# Substitutions in a minibinder against ribosomal protein uS2

The target is small ribosomal subunit protein uS2.

Target sequence: MPAVTLRQLLEAGVHFGHQTSRWNPKMRPYIFTARNGVHIIDLEKTQQQLDAACDYVRELVAGGQKIMFVGTKKQAQDVIEEVCARTGQPYVTHRWMGGMLTNFPVIQRRLRRLAELRVMHERGDFERMSAKEANDMRDDLDRLERNFAGMAEMKRLPGALFVIDCKKERIGVSEANKLSIPIVAITDTNCDPDLIQLVIPGNDDAIRSCRLIVSTIGEAIAEGLQLLGERELAERAEMEQREREEAAAAQARAEEAAAAEPASSAEQLTPAGAATGAPGGDTA

Starting binder sequence: QDLTVEEASELLKRLMREAQEAGTEAGDRFIFKMLKSFMTAFDRVEKKEASGEKKFSEEEKDSIFIEQVLTAKELFEEFMEEDRRSR

Modelled complex:
Amino acid sequence: MPAVTLRQLLEAGVHFGHQTSRWNPKMRPYIFTARNGVHIIDLEKTQQQLDAACDYVRELVAGGQKIMFVGTKKQAQDVIEEVCARTGQPYVTHRWMGGMLTNFPVIQRRLRRLAELRVMHERGDFERMSAKEANDMRDDLDRLERNFAGMAEMKRLPGALFVIDCKKERIGVSEANKLSIPIVAITDTNCDPDLIQLVIPGNDDAIRSCRLIVSTIGEAIAEGLQLLGERELAERAEMEQREREEAAAAQARAEEAAAAEPASSAEQLTPAGAATGAPGGDTA
Amino acid sequence: QDLTVEEASELLKRLMREAQEAGTEAGDRFIFKMLKSFMTAFDRVEKKEASGEKKFSEEEKDSIFIEQVLTAKELFEEFMEEDRRSR
């Protein structure tokens, strides 16, 4: 079954592209027709590409990696934040700051400062400061929250990006490509698809279009998280079973050795010499 | 009549593909009229949900979609007649 139906795509207005004068000709394979200065996106290709993107994202997340959502358009911000809160995925919705990926160690310092200020706020430390000092720290916290709230739990770079409007987010796209981080993107007719590894052709300006596509990817992430949990449980159960089998085999060997041993303390004359050692045990 | 959503989707894809392959002004006009009709229908749904007047179930949205596909079929028949006259 496809991840979304044709009705859902039409309802959301996914097929309405930008004006023909602003198109990127490399998007031609994803365009159905043009009329009255507007391109119409091929929704059959949107279905195919969205299915492929869902499969990719599901496998990525099932493998324990994260996908970072990037979309600073107002139309995308709310749905990204909702999906990422539900799925535990990192995001950037306020502004992409240069170096968020390519200079991640410096970004990690900012994330540690954010964590520090969050703790101070929770403890009420600002209320025990001078008014000027408290206001300066509140301003710093507000700024760091806006820029880095979606990255606050990141310990390492993501396995992929999900981008809404590759033209608007060109700096983030450039950084990901420099680091060979795969990009899945909603690509409207004005986008360069050569910069993107998994193209989802669609309207990137309408709230309904962004919500449908981002939410659909969110469900694939949730499935991937479930598969990750199931695999980890199965691996633990297998390890525990192997340990029990080894313990049982060792016990059986010990019991066979004890039974084969001449009981025989009465039979054990063992000769001095021989036993020497003997025998058994080895010795050698 | 009693189309499923899947049957309506397949019908719509066929109508659009045939109009595209015709490559005529009449075919292009059909595609644009049909898409605008869908937009109008679902913009009305959106307005009613946003105002709180009504919440539409997925089944109701599917019914609206099927009705729009049947309207598109009627428009397509007009396109076919128009295209024949221009030959």

Every structure and effect here is computed, so each verdict rests on a prediction of the interface and not on a laboratory measurement.

## Binder helix 3 at target R7

The first design carries D62E, in helix 3 of the binder, and is predicted to be severely damaging relative to its parent, the starting sequence. Binder D62 forms a salt bridge with R7, on a helix of the target, whereas E62 only grazes that arginine. The disturbance also spreads: binder F42 loses its packing against target R7, and binder K61 no longer packs against target R7 or E11.

Glutamate keeps the negative charge of aspartate but is one methylene longer. The likely lesson is that the carboxylate must be in a particular place, and that moving it unsettles the other side chains gathered around the arginine. The parent keeps D62.

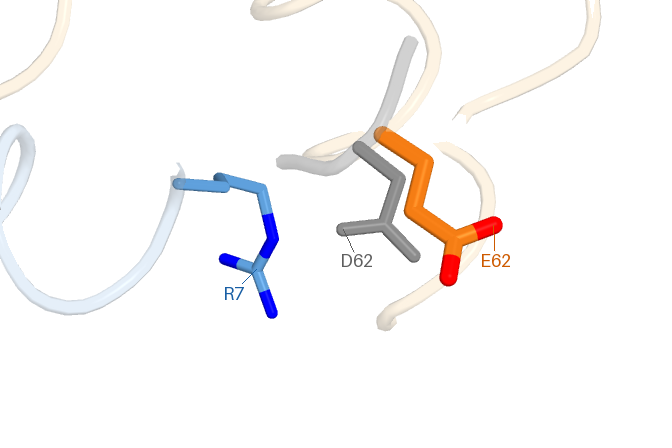
D62E is shown beside target R7, with the old side chain in gray, the new one in orange and the target residue in blue. Dashes in these pictures mark polar contacts in a single prediction; some don't hold up in repeat predictions, and the text doesn't count them.

## Binder helices 1 and 2 at target F32 and F16

With Q20A, in binder helix 1, the design underperforms the parent in silico. Binder Q20 does two things at F32, a strand residue of the target: it packs against it and makes a hydrogen bond to its backbone. Alanine still packs there, but a methyl group cannot form the hydrogen bond, which probably accounts for the decline. The substitution is dropped.

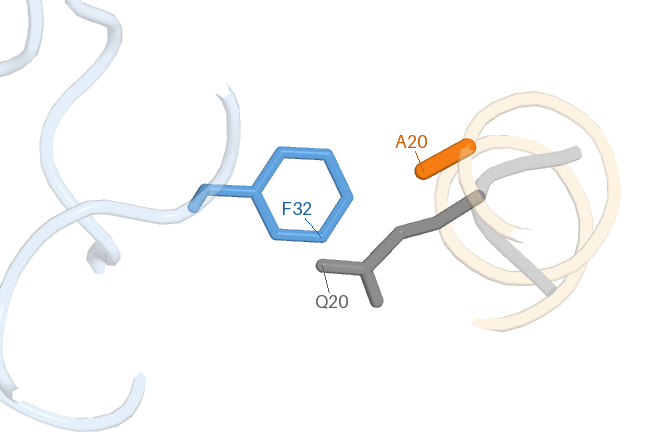
Binder substitution Q20A is shown with target F32.

Q20L, at the same position, underperforms the parent by a wide margin in silico. Leucine also preserves the packing against target F32 and forfeits the backbone hydrogen bond. Since it is much closer to glutamine in size than alanine is, restoring bulk does not appear to be the remedy. One possible reason for the heavier penalty is that a branched, nonpolar side chain shields the polar backbone from water while offering it no partner. Both results point to the value of the amide, and Q20 stays.

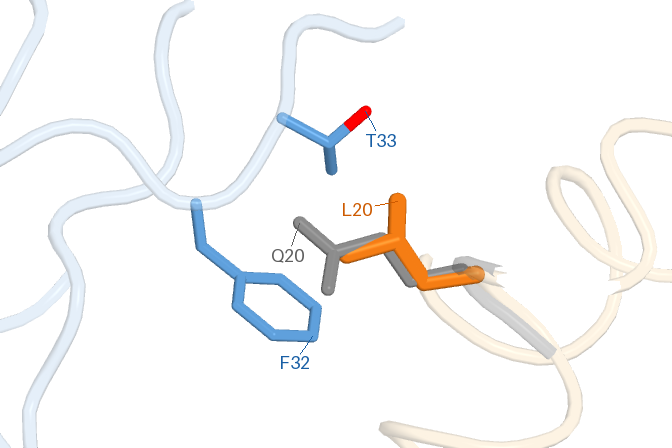
Binder substitution Q20L is shown with target F32 and T33.

M39E, in binder helix 2, is predicted to be advantageous. Binder M39 rests against F16, in a target loop, and E39 does the same. This is chemically reasonable, because glutamate has two methylenes that can lie against a ring while its charged tip remains solvated.

Elsewhere, binder K13 gains a hydrogen bond to target Q47. That bond comes from a different binder helix, however, and the contact at position 39 is of the same kind as before, so the contacts do not clearly explain the gain. The M39E design becomes the parent.

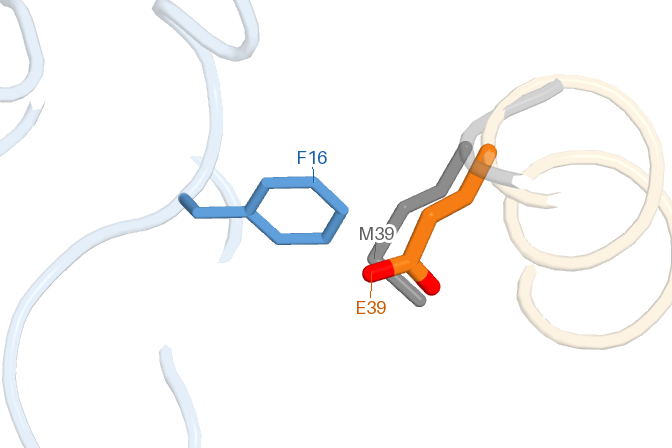
Binder substitution M39E is shown with target F16.

Back in binder helix 1, M16H is predicted to be highly damaging. In the parent, M16 lies against target F32, a pairing that suits a flexible, hydrophobic side chain able to mould itself to an aromatic ring. With histidine, the binder cannot be placed reliably on the target, so there are no new contacts to interpret. A rigid, more polar imidazole is plausibly a poor fit for this patch. M16 is retained.

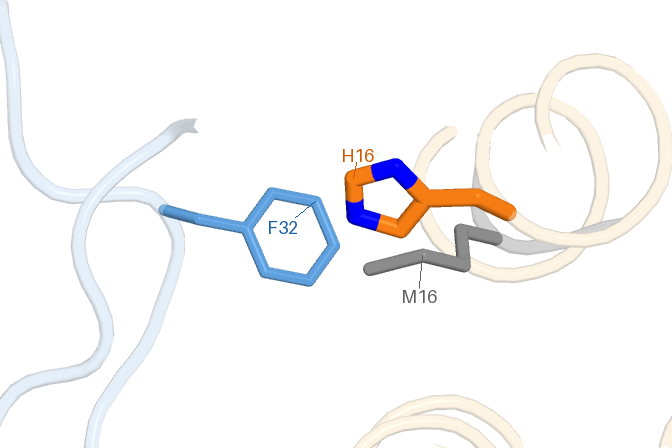
Binder substitution M16H is shown with target F32.

## The target helix from L6 to E11

The design carrying E58Y, in binder helix 3, underperforms in silico. Like D62, binder E58 makes a salt bridge with target R7. Tyrosine still packs against the arginine but brings no negative charge. Aromatic rings often pair well with arginine, yet here packing seems an inadequate replacement for the ion pair. The parent is unchanged.

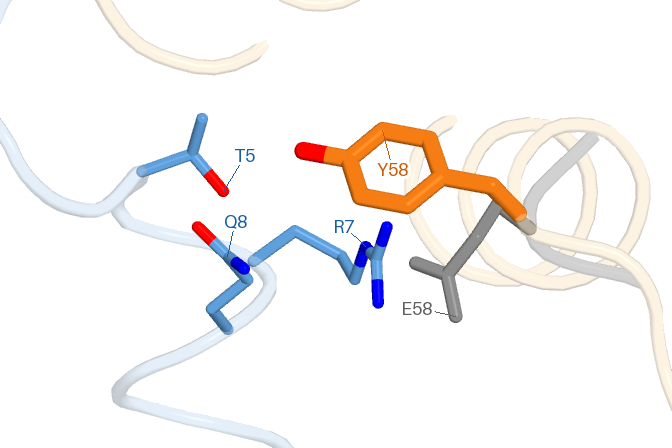
Binder substitution E58Y is shown with target T5, R7 and Q8.

Further along binder helix 3, F65Q is predicted to be very damaging. The parent's F65 sits against target R7, offering a broad, flat surface to the long arginine side chain. The glutamine design yields no dependable model of the complex, so its contacts are unknown. A reasonable inference is that the arginine needs a ring here as well as acids nearby, and that a smaller, polar amide cannot stand in for it. F65 remains.

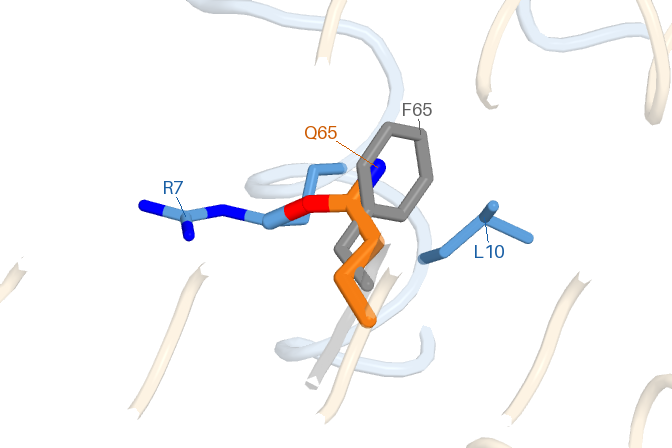
Binder substitution F65Q is shown with target R7 and L10.

L12M, in binder helix 1, gives a design that underperforms the parent in silico. Binder L12 packs against target L6, while M12 reaches both L6 and L10 of the target. The hydrogen bond from binder K13 to target Q47 disappears. Touching more of the target is therefore no guarantee of a better prediction. Methionine may cost more flexibility to hold in place, or fit less snugly than leucine, but the contacts leave the cause open. The parent keeps L12.

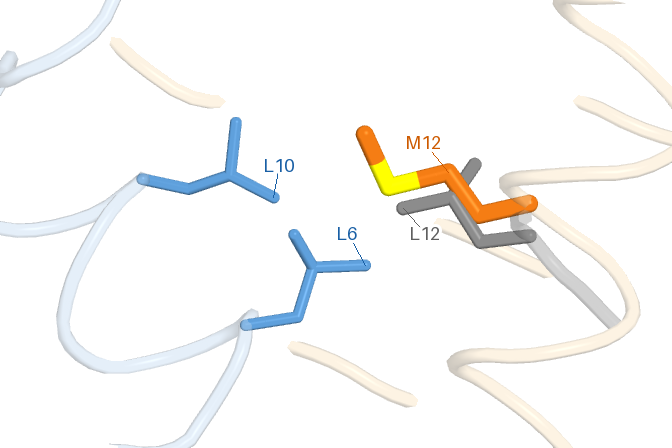
Binder substitution L12M is shown with target L6 and L10.

E58D is predicted to be tolerated, leaving the design about level with the parent. Although shorter, binder D58 maintains the salt bridge that E58 makes with target R7. Taken with E58Y, this suggests that charge matters more than length at position 58. Position 62 faces the same arginine and does not accept an exchange of acids, so whether a substitution is conservative depends on where it sits.

This design also loses the bond between binder K13 and target Q47, at no evident cost. That argues against using this bond alone to explain either M39E or L12M. With no gain from D58, E58 is kept.

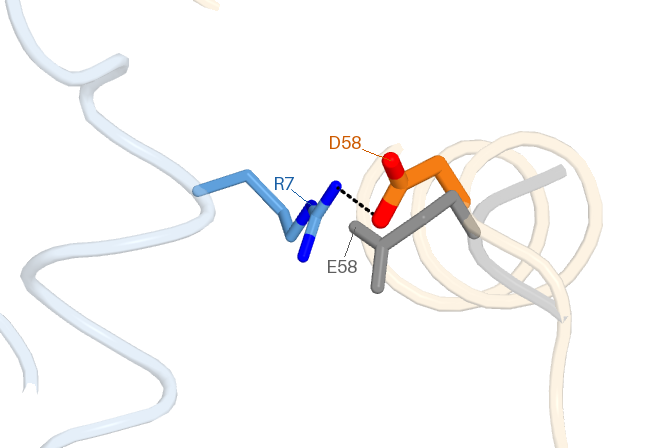
Binder substitution E58D is shown with target R7.

The K61G design, altered in binder helix 3, underperforms drastically in silico. Binder K61 packs against target R7 and E11 and forms a salt bridge with E11, although its positive charge lies close to that of R7. Glycine removes this possible repulsion, but also gives up the packing and the salt bridge, leaving only a faint contact with R7. The bond from binder K13 to target Q47 is again absent.

The lysine's useful contacts appear to outweigh the nearby like charge. Glycine also tends to destabilize helices, and this design cannot separate that effect from the lost contacts. K61 stays.

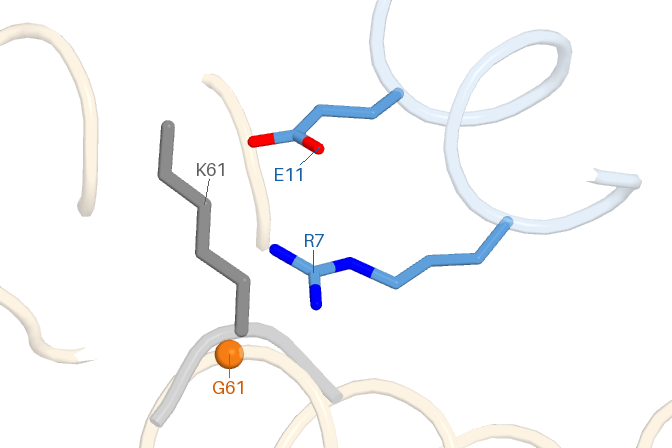
Binder substitution K61G is shown with target R7 and E11.

## Binder helix 2 and the stretch that follows it

E46H, in binder helix 2, outperforms the parent in silico. In the parent, E46 packs against target R208 and forms a salt bridge with it. H46 packs against both E11 and R208 of the target and makes a hydrogen bond to each. Meanwhile, binder D43 loses its own salt bridge with target R208.

The prediction thus improves even though two salt bridges are gone. Histidine can both donate and accept hydrogen bonds, which may suit a site between an acid and a base better than glutamate, whose charge attracts one and repels the other. E46H joins M39E in the new parent.

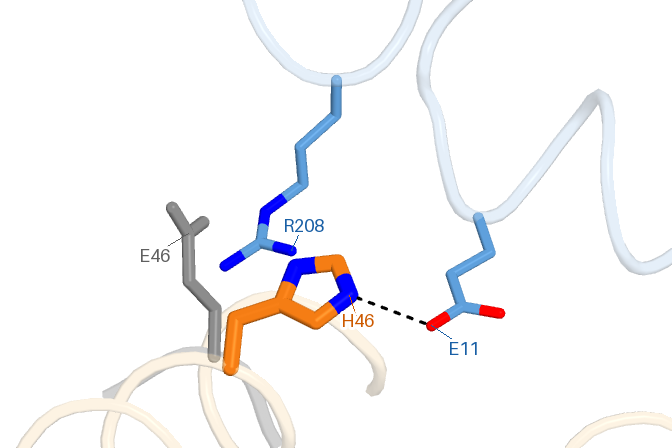
Binder substitution E46H is shown with target E11 and R208.

In a loop of the binder, F56Y is predicted to be tolerated. Neither phenylalanine nor tyrosine makes a consistent contact with the target, so the added hydroxyl presumably has nothing to contribute to the interface. The design fares about as well as the parent and is not carried forward.

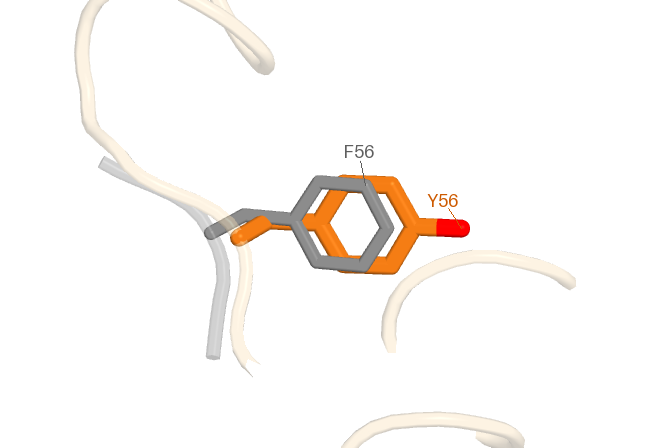
Binder substitution F56Y is shown, with no target residue near enough to draw.

S63R, in binder helix 3, performs on a par with the parent in silico. Neither the serine nor the much larger arginine engages the target persistently. Consecutive residues in a helix point about 100 degrees apart, which may explain why position 63 accepts a large change while neighbouring D62 is sensitive to a small one. The parent retains S63.

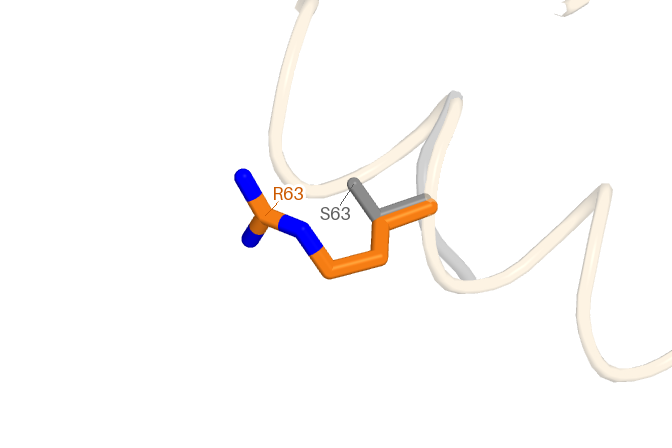
Binder substitution S63R is shown, with no target residue within drawing range.

R29Q, in binder helix 2, is predicted to be tolerated, with no clear change. Binder R29 only brushes R35, on a target strand, and Q29 does likewise. Removing a positive charge near another might be expected to help, but the two arginines seem to meet too lightly in this parent for it to matter. R29 is kept.

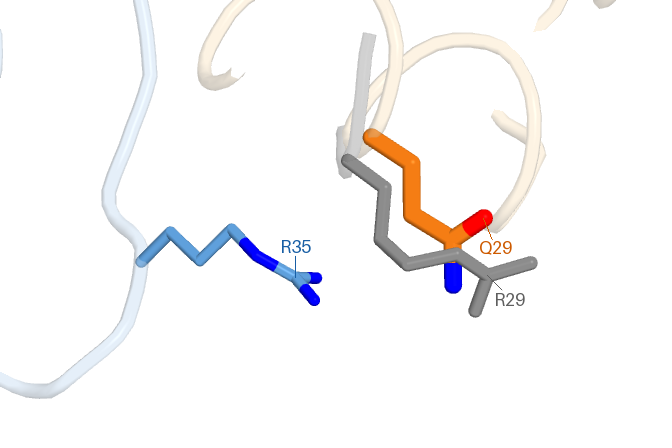
Binder substitution R29Q is shown with target R35.

## The interface as a whole

The best design carries M39E and E46H. It greatly outperforms the starting binder in silico, and its interface is modelled with confidence.

Final binder sequence: QDLTVEEASELLKRLMREAQEAGTEAGDRFIFKMLKSFETAFDRVHKKEASGEKKFSEEEKDSIFIEQVLTAKELFEEFMEEDRRSR

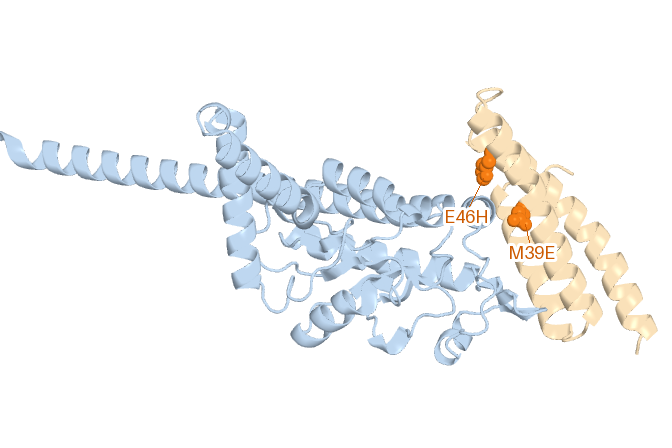
The final complex is shown with the target in pale blue, the binder in pale orange and the side chains changed by M39E and E46H as orange spheres.

The predictions favor a binder that surrounds target R7 with both charge and packing: either acid at position 58, aspartate at 62 and phenylalanine at 65. Target E11 is well served by binder K61 and by H46, which also reaches target R208. At target F32, the preferred binder residues are hydrophobic M16 and Q20, whose amide bonds to the backbone. Leucine is favored over methionine at binder position 12, and glutamate over methionine at 39, for less certain reasons.

Untested binder positions also support the modelled interface. I31, F32, L35, F38 and F42 form a hydrophobic face on helix 2, while R17 and E25 pair with target E44 and R35, respectively. The substitutions tried at binder positions 29, 56 and 63 make little difference.

On these predictions, a binder should avoid lengthening the acid at 62, trading the charge at 58 for a ring, stripping the side chain from 61, making 20 nonpolar, or putting polar side chains in place of the packing residues at 16 and 65.